# Designing a minibinder against FlgC

Target sequence: MSILDGMNAATTAMNAQAHRLNAVAGNIANLNTVASSPEQAHKARLVEFKTIYQGEAQTVAVSNIVESTAPNRPIFDPTNPLADEKGYVYASNVNREEQMADLISAQQSYEANAQVAKTLKNLAITSIKSIKSNQ

Starting binder, 72 residues: NSDMKLPPDIQVLVLFAKIDGIGPEVEKKVEEFREKNKDKDPDELLEASNKFAKELIKILAKYAEEKEEEEE

Predicted structure:
């Protein structure tokens, strides 16, 4: 495995985790929103990953963004302007604790890959200096 | 400089803080972080922001624990 392949794998994984963080952001921004129907209610957006390779370096990339199939729970709130004819609004299906866990996992993966990239960058710099010395 | 963009994890943690009702307190800490770290190089900034993100996670966890105790 080359230094470049390792750096590319680490940065690819960092980008994948940034996409996961963006999905969490959108979900949390909609945690408390309601809609006039279950179909219009916010569905949590979930990022799916796939394993890919940069040479022999294994890493991850985003493969798909899907919607959670959890139900959008009805709430009786007949004075709400969005309430349907029966007086119901429909909540997002975002679970705050699941999103916090996803944030923590994404942050840890991002940090680990950033450290790998930093280490490989420093190794590359040292190798260049050694080549110039043997000139 | 004041144009430093926040790492994505810190941006999301601010959203959690707003949901939990401690948005102003956390945003103040974020601005202090930006000022303390505006002149750091990328490697030093990465280290500082990782420590700060972990600190914010602890603040959010502590607040959630305290609120649960108050609700009996």
């Amino acid at each position: 495995m080359s230094i470049l392949d390792g750096m590319n794998a680490a940065t690819t994984a960092m980008n994948a985790q940034a996409h996961r963080l963006n999905a969490v952001a959108g979900n949390i921004a909609n945690l408390n929103t309601v809609a006039s129907s279950p179909e219009q209610a916010h569905k949590a957006r979930l990022v799916e990953f796939k394993t890919i390779y940069q040479g022999e370096a294994q890493t991850v990339a985003v493969s798909n963004i899907v919607e959670s199939t959890a139900p959008n729970r009805p709430i009786f709130d007949p004075t709400n302007p969005l309430a349907d004819e029966k007086g119901y609004v429909y909540a997002s299906n975002v679970n705050r604790e699941e999103q916090m866990a996803d944030l923590i996992s994404a942050q840890q993966s991002y940090e680990a890959n950033a450290q790998v990239a930093k280490t490989l960058k420093n190794l590359a710099i040292t190798s260049i200096k050694s080549i110039k010395s043997n000139q | 400089n004041s144009d430093m963009k926040l790492p994505p994890d810190i941006q999301v943690l601010v959203l959690f803080a707003k949901i939990d009702g401690i948005g102003p307190e956390v945003e103040k800490k974020v601005e202090e972080f930006r000022e303390k770290n505006k002149d750091k190089d990328p490697d030093e900034l990465l280290e500082a922001s990782n420590k700060f993100a972990k600190e914010l996670i602890k603040i959010l966890a502590k607040y959630a624990e305290e609120k649960e105790e108050e609700e009996e």

The target is FlgC, a flagellar basal-body rod protein from Vibrionaceae, and the sequence may cover only one domain. The site is almost entirely helical and draws on two stretches of the target, M14 to L31 and R96 to K121.

All structures and binding outcomes here are computational predictions, and none has been measured. Each variant is built on the best design so far and compared with it, and its changes carry forward only if it ranks higher. The starting binder has no reliable predicted position on the target.

## 1. V12G and L46F

V12 lies in the binder's first helix and L46 in its third, and neither has a known contact at this stage. Changing them to glycine and phenylalanine gives a predicted loss, with the pose still uncertain. Glycine tends to destabilize helices and phenylalanine adds bulk, but neither can be singled out.

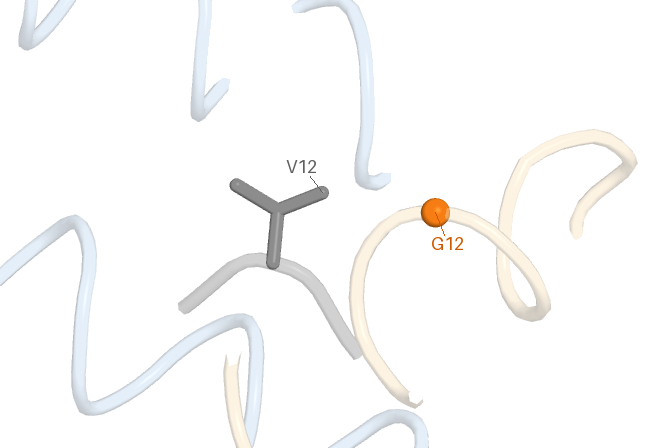
V12G with the old binder overlaid on the new pose and no target residue near enough to draw; close-ups show old side chains in gray, new ones in orange and target residues in blue. Each close-up shows one of several predicted models, with close polar atoms joined by dashes; some don't hold up in repeat predictions, and the text doesn't count them.

## 2. D20Q

Binder D20, in helix 1, has no established partner. Replacing it with neutral glutamine makes a poorer predicted binder. The placement remains unreliable, so contacts cannot say why removing the charge hurts.

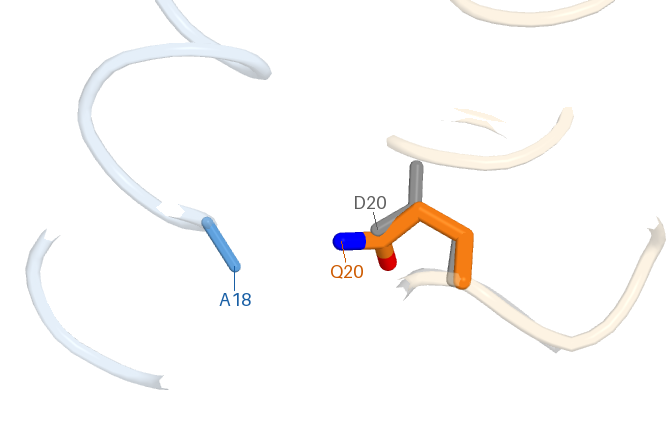
D20Q near target A18, with the old binder overlaid on the new pose.

## 3. L46I and A53Q

Both changes fall in binder helix 3, where no contacts can yet be assigned. The variant ranks lower and finds no dependable pose. Isoleucine branches closer to the backbone than leucine, and glutamine needs more room than alanine, so either might be responsible.

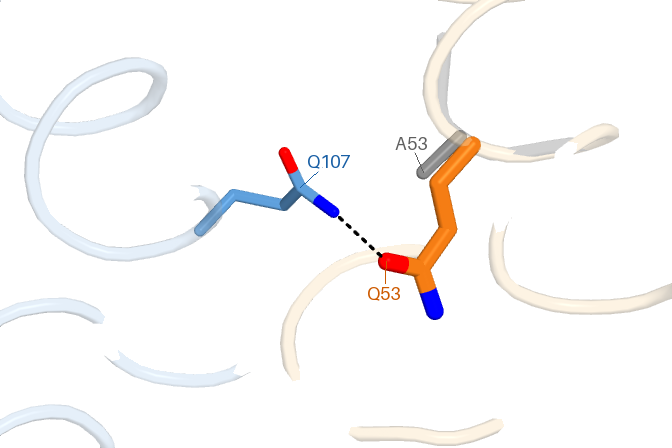
A53Q beside target Q107.

## 4. D43A

This change trims an aspartate, with no known partner, near the start of binder helix 3. By the model, the variant is less likely to bind. A useful negative charge may have been lost, though the pose is too uncertain to show it.

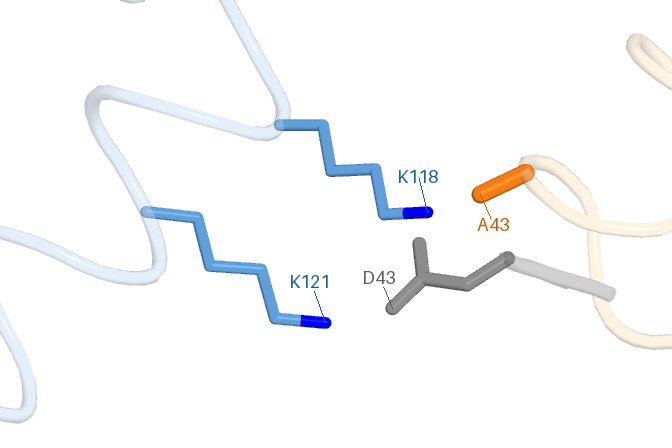
D43A with target K118 and K121.

## 5. L13F and I57V

Binder L13 in helix 1 grows an aromatic ring, while I57 in helix 3 loses a carbon. Neither has a defined contact beforehand. The result is a predicted loss, again without a settled pose. Both positions stay hydrophobic, so size or shape may be at issue.

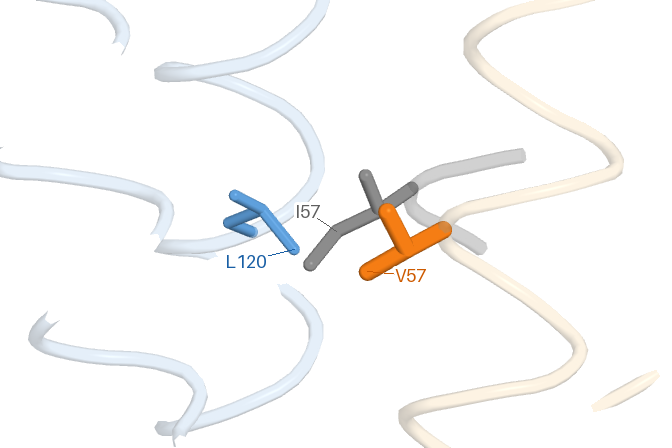
I57V near target L120, with the old binder overlaid on the new pose.

## 6. F16Y

Tyrosine adds a hydroxyl to the ring of binder F16, a helix 1 residue whose partners are undetermined. This variant is predicted to bind more weakly, and its position stays in doubt. Burying a hydroxyl without a partner is costly, but that explanation is only a guess here.

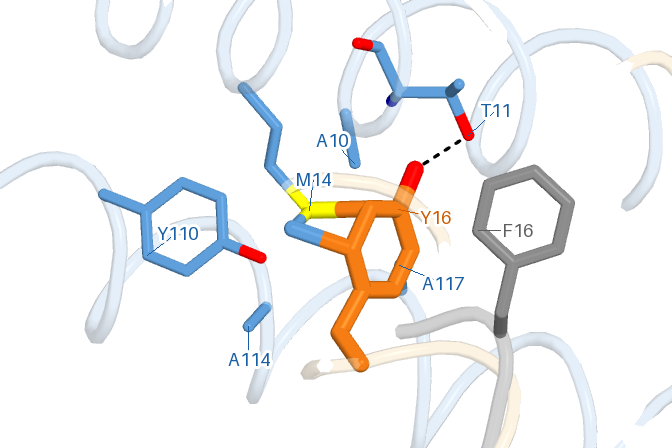
F16Y with target A10, T11, M14, Y110, A114 and A117, the old binder overlaid on the new pose.

## 7. E68K

Binder E68 sits in the acidic tail end of helix 3 and has no assigned contact. Reversing its charge brings a predicted gain, and E68K is carried forward.

The binder now has a pose from which contacts can be read, with helices 1 and 3 facing the target. K68 itself makes no consistent contact with FlgC, so the interface does not explain the gain. One possibility is that lysine eases repulsion among the neighboring glutamates and steadies the helix.

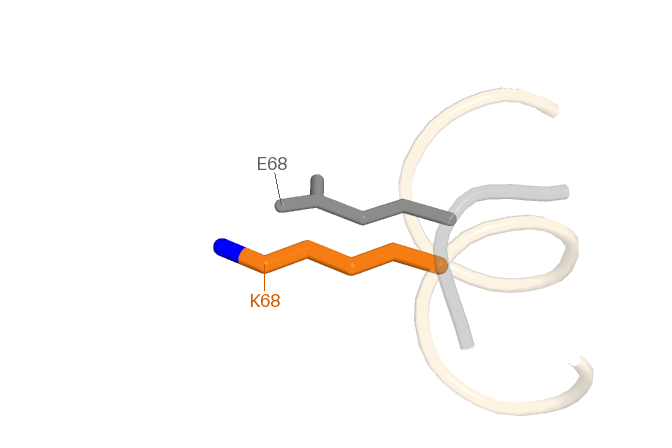
E68K, with no target residue near enough to draw.

## 8. I57L

In the best design so far, binder I57 rests against target I104. Its isomer leucine ranks lower, and the pose becomes uncertain again. The two side chains are equally large and similarly hydrophobic, which suggests that the shape of isoleucine matters here.

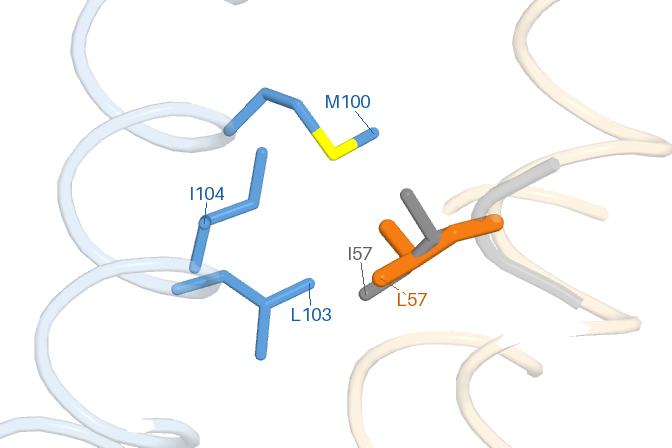
I57L with target M100, L103 and I104.

## 9. F16E

The ring of binder F16 nestles among target V24, I28, R96, Q99, M100 and L103, bridging both stretches of the site. Glutamate in its place causes a large predicted loss, and no reliable pose remains.

Although target R96 could offer a countercharge, these surroundings are mostly nonpolar. Glutamate probably gives up the ring's packing and also pays to bury a charge. The earlier result with tyrosine is consistent with a pocket that prefers a plain hydrocarbon ring.

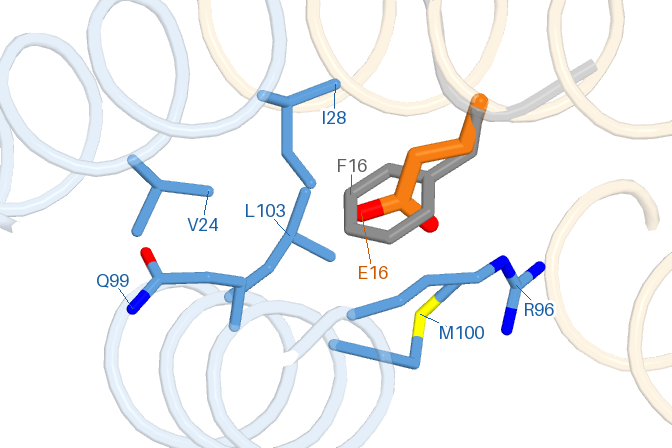
F16E overlaid on the earlier design's pose, with target V24, I28, R96, Q99, M100 and L103.

## 10. V12M and L60M

Binder V12 touches target V24, A25 and L103, while L60, in helix 3, meets target M100. With methionine at both positions, the design is much less likely to bind, by the model, and loses its defined placement. The longer chain could crowd position 12, or its flexibility could loosen packing at 60. This pair cannot distinguish the two.

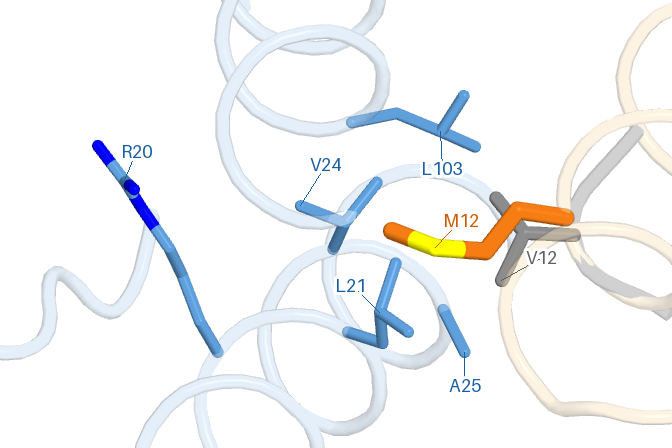
V12M overlaid on the earlier design's pose, with target R20, L21, V24, A25 and L103.

## 11. V12T and L13A

These neighbors in binder helix 1 share target L103, with V12 also reaching V24 and A25, and L13 reaching M100. Threonine and alanine together rank far lower, leaving no trustworthy pose. One puts a hydroxyl against a nonpolar surface and the other removes most of a hydrophobic side chain. Either could plausibly undermine the packing.

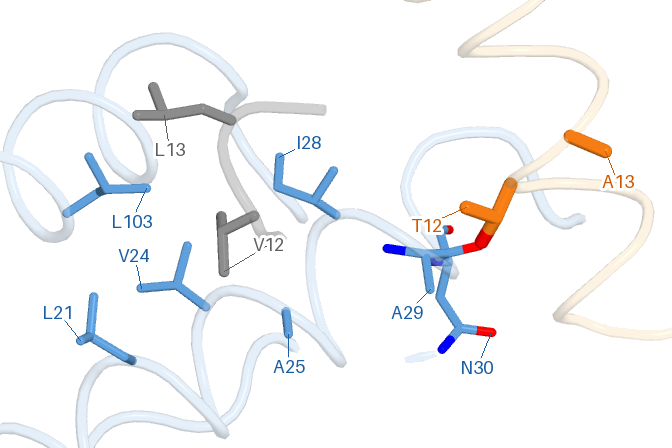
V12T and L13A overlaid on the earlier design's pose, with target L21, V24, A25, I28, A29, N30 and L103.

## 12. D9A and V12A

Binder D9, in helix 1, lies against target L21 and Q107. One turn along, V12 contacts V24, A25 and L103. Reducing both to alanine yields a large predicted gain, and both changes are kept.

A9 retains the aspartate's partners, whereas A12 touches only A25. New contacts appear elsewhere: binder P8 with target N22, L46 with Y110, and I57 with L103. Smaller side chains may let the binder sit closer, and removing a charge beside target L21 may help. Alanine also favors helices, unlike the glycine tried at position 12. Neither change is tested alone, so the credit belongs to the pair.

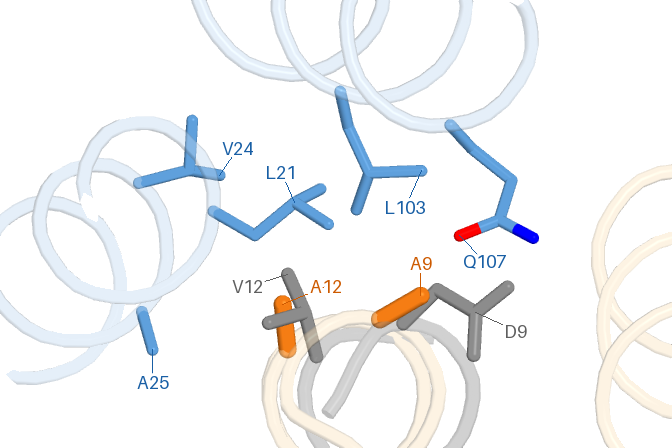
D9A and V12A with target L21, V24, A25, L103 and Q107.

## 13. F16W and L46S

Binder F16 still occupies the pocket formed by target V24, I28, R96, Q99, M100 and L103. Toward the other end of the site, L46 leans on target Y110 and A114. Tryptophan and serine at these positions make a far poorer predicted binder with no clear pose. The larger ring may overfill its pocket, serine may leave a nonpolar patch uncovered, or both.

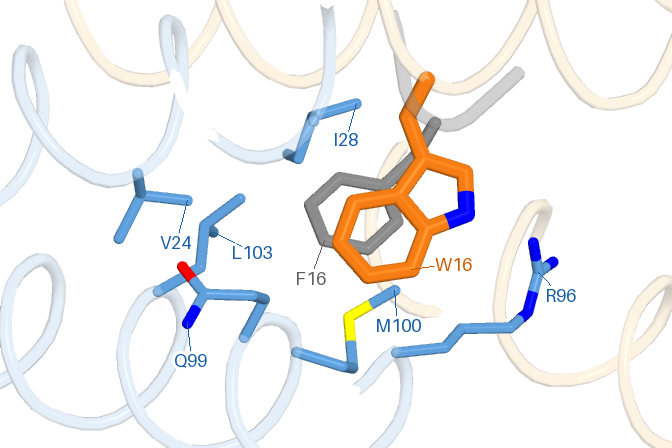
F16W with target V24, I28, R96, Q99, M100 and L103.

## 14. A12L and K54E

Binder A12 faces target A25, and K54 in helix 3 forms a salt bridge with target E111. Leucine at 12 combined with glutamate at 54 is predicted to bind much more weakly, and the model can no longer place the binder reliably. Leucine adds bulk where helices appear to approach closely, while glutamate would turn an attraction into a repulsion. Their separate costs are unknown.

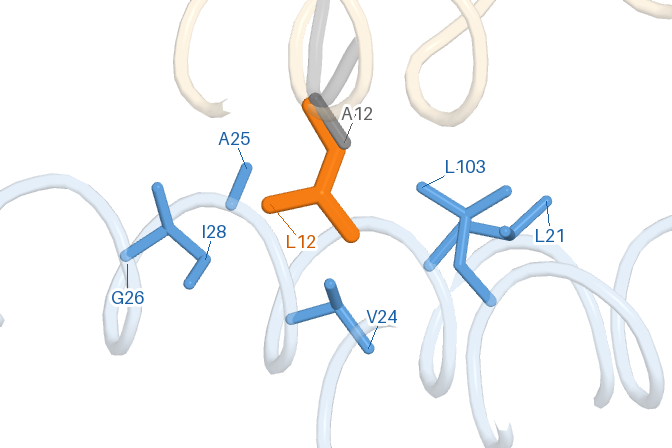
A12L overlaid on the earlier design's pose, with target L21, V24, A25, G26, I28 and L103.

## 15. L13Y

Binder L13 is in contact with target L103. Tyrosine here, as the only change, ranks far lower and leaves the pose unresolved. A rigid ring with a polar tip probably fits this nonpolar surface badly. Phenylalanine and alanine at 13 also appear in lower-ranked variants, though each comes with a second change.

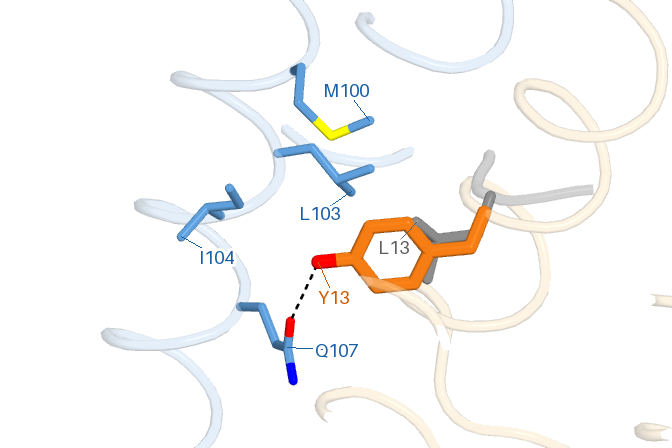
L13Y with target M100, L103, I104 and Q107.

## 16. I57K

Binder I57 now covers both L103 and I104 of the target. Lysine brings a large predicted loss, and the binder's placement becomes unreliable. These aliphatic partners offer nothing to offset a positive charge. Since leucine also ranks lower here, the position seems to need the right shape as well as nonpolar character.

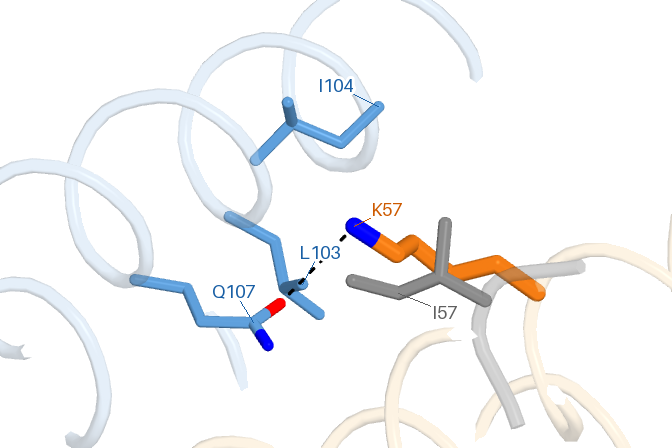
I57K with target L103, I104 and Q107.

## 17. N50S

Binder N50, in helix 3, hydrogen-bonds to target Q107 and lies against E111. With serine, the design is less likely to bind, by the model.

S50 still touches E111, but the hydrogen bond is gone, as are the contacts of binder P8 with target N22 and binder I57 with target L103. Serine is probably too short to reach Q107. The distant losses suggest that this bond helps set how the whole binder sits.

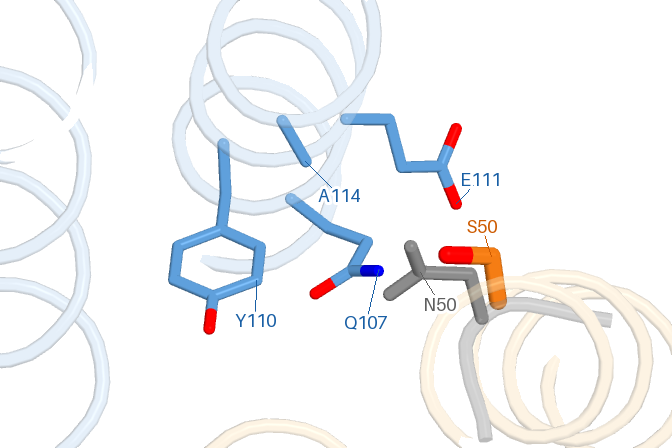
N50S with target Q107, Y110, E111 and A114.

## 18. I19V

Binder I19, near the end of helix 1, touches L31 in a loop of the target. Shortening it to valine makes a better predicted binder, and I19V is kept. V19 has the same partner, so the contacts do not account for the gain. The smaller side chain may simply fit more easily at this edge of the site.

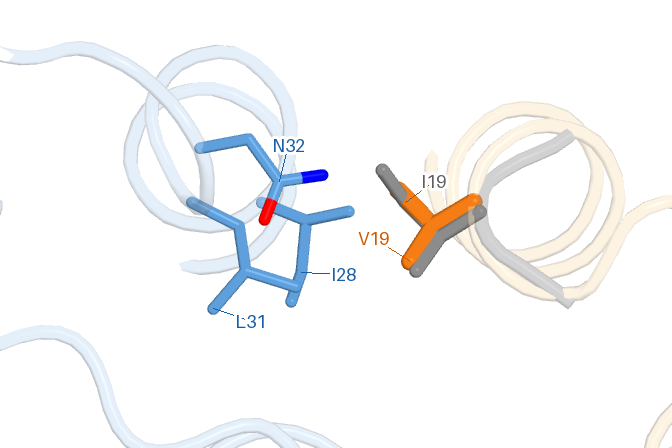
I19V with target I28, L31 and N32.

## 19. L46M

Binder L46 sits against target Y110 and A114. Methionine leaves predicted binding about the same, so leucine stays. M46 keeps both partners and also reaches target M14, showing that an added contact need not bring a predicted gain. Its extra reach may be offset by the cost of ordering a flexible chain.

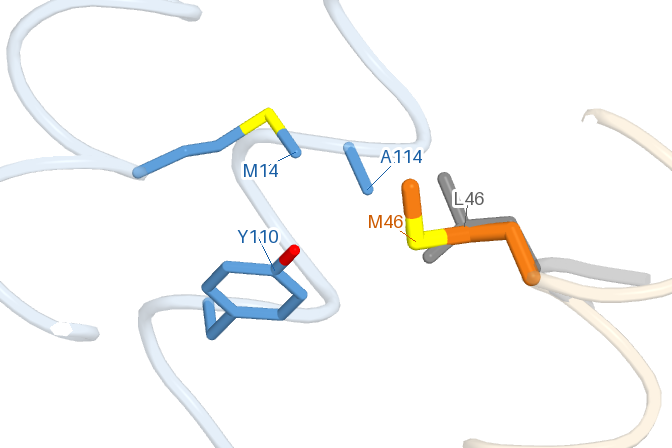
L46M with target M14, Y110 and A114.

## The best design and what FlgC wants

The best design is variant 18, which carries D9A, V12A, I19V and E68K. It ranks far higher than the start, and its predicted interface is confident.

Final sequence: NSDMKLPPAIQALVLFAKVDGIGPEVEKKVEEFREKNKDKDPDELLEASNKFAKELIKILAKYAEEKKEEEE

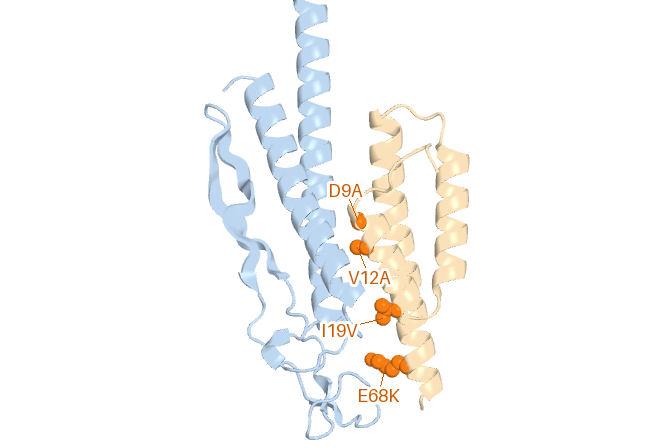
The final complex, with the target in pale blue, the binder in pale orange and side chains that differ from the start as orange spheres.

The predictions favor a closely fitted hydrophobic center. Binder F16 fills the pocket between target V24, I28, M100 and L103, while L13, I57 and L60 cover the patch made by M100, L103 and I104. Single changes support keeping phenylalanine at 16, leucine at 13 and isoleucine at 57. Charges at 16 or 57 and tyrosine at 13 or 16 are best avoided, and even leucine at 57 is a predicted loss.

Along target A18 to L31, where binder P8 and L15 also make contact, the model prefers compact nonpolar side chains: alanines at 9 and 12, supported as a pair, and valine at 19. At the far end, binder position 46 accepts leucine or methionine against target Y110 and A114.

Around this center, the predictions favor matched polar groups. Binder N50 supplies the hydrogen bond to target Q107, which A53 also touches. In the final model, binder D20, D43, E47 and K54 form salt bridges with target R96, K121, K118 and E111, respectively. Neutralizing D20 or D43 ranks lower, though both tests precede a reliable pose. K54 is changed only in a pair, and E47 is untested. Away from the interface, the predictions favor lysine over glutamate at binder position 68, for reasons the contacts leave open.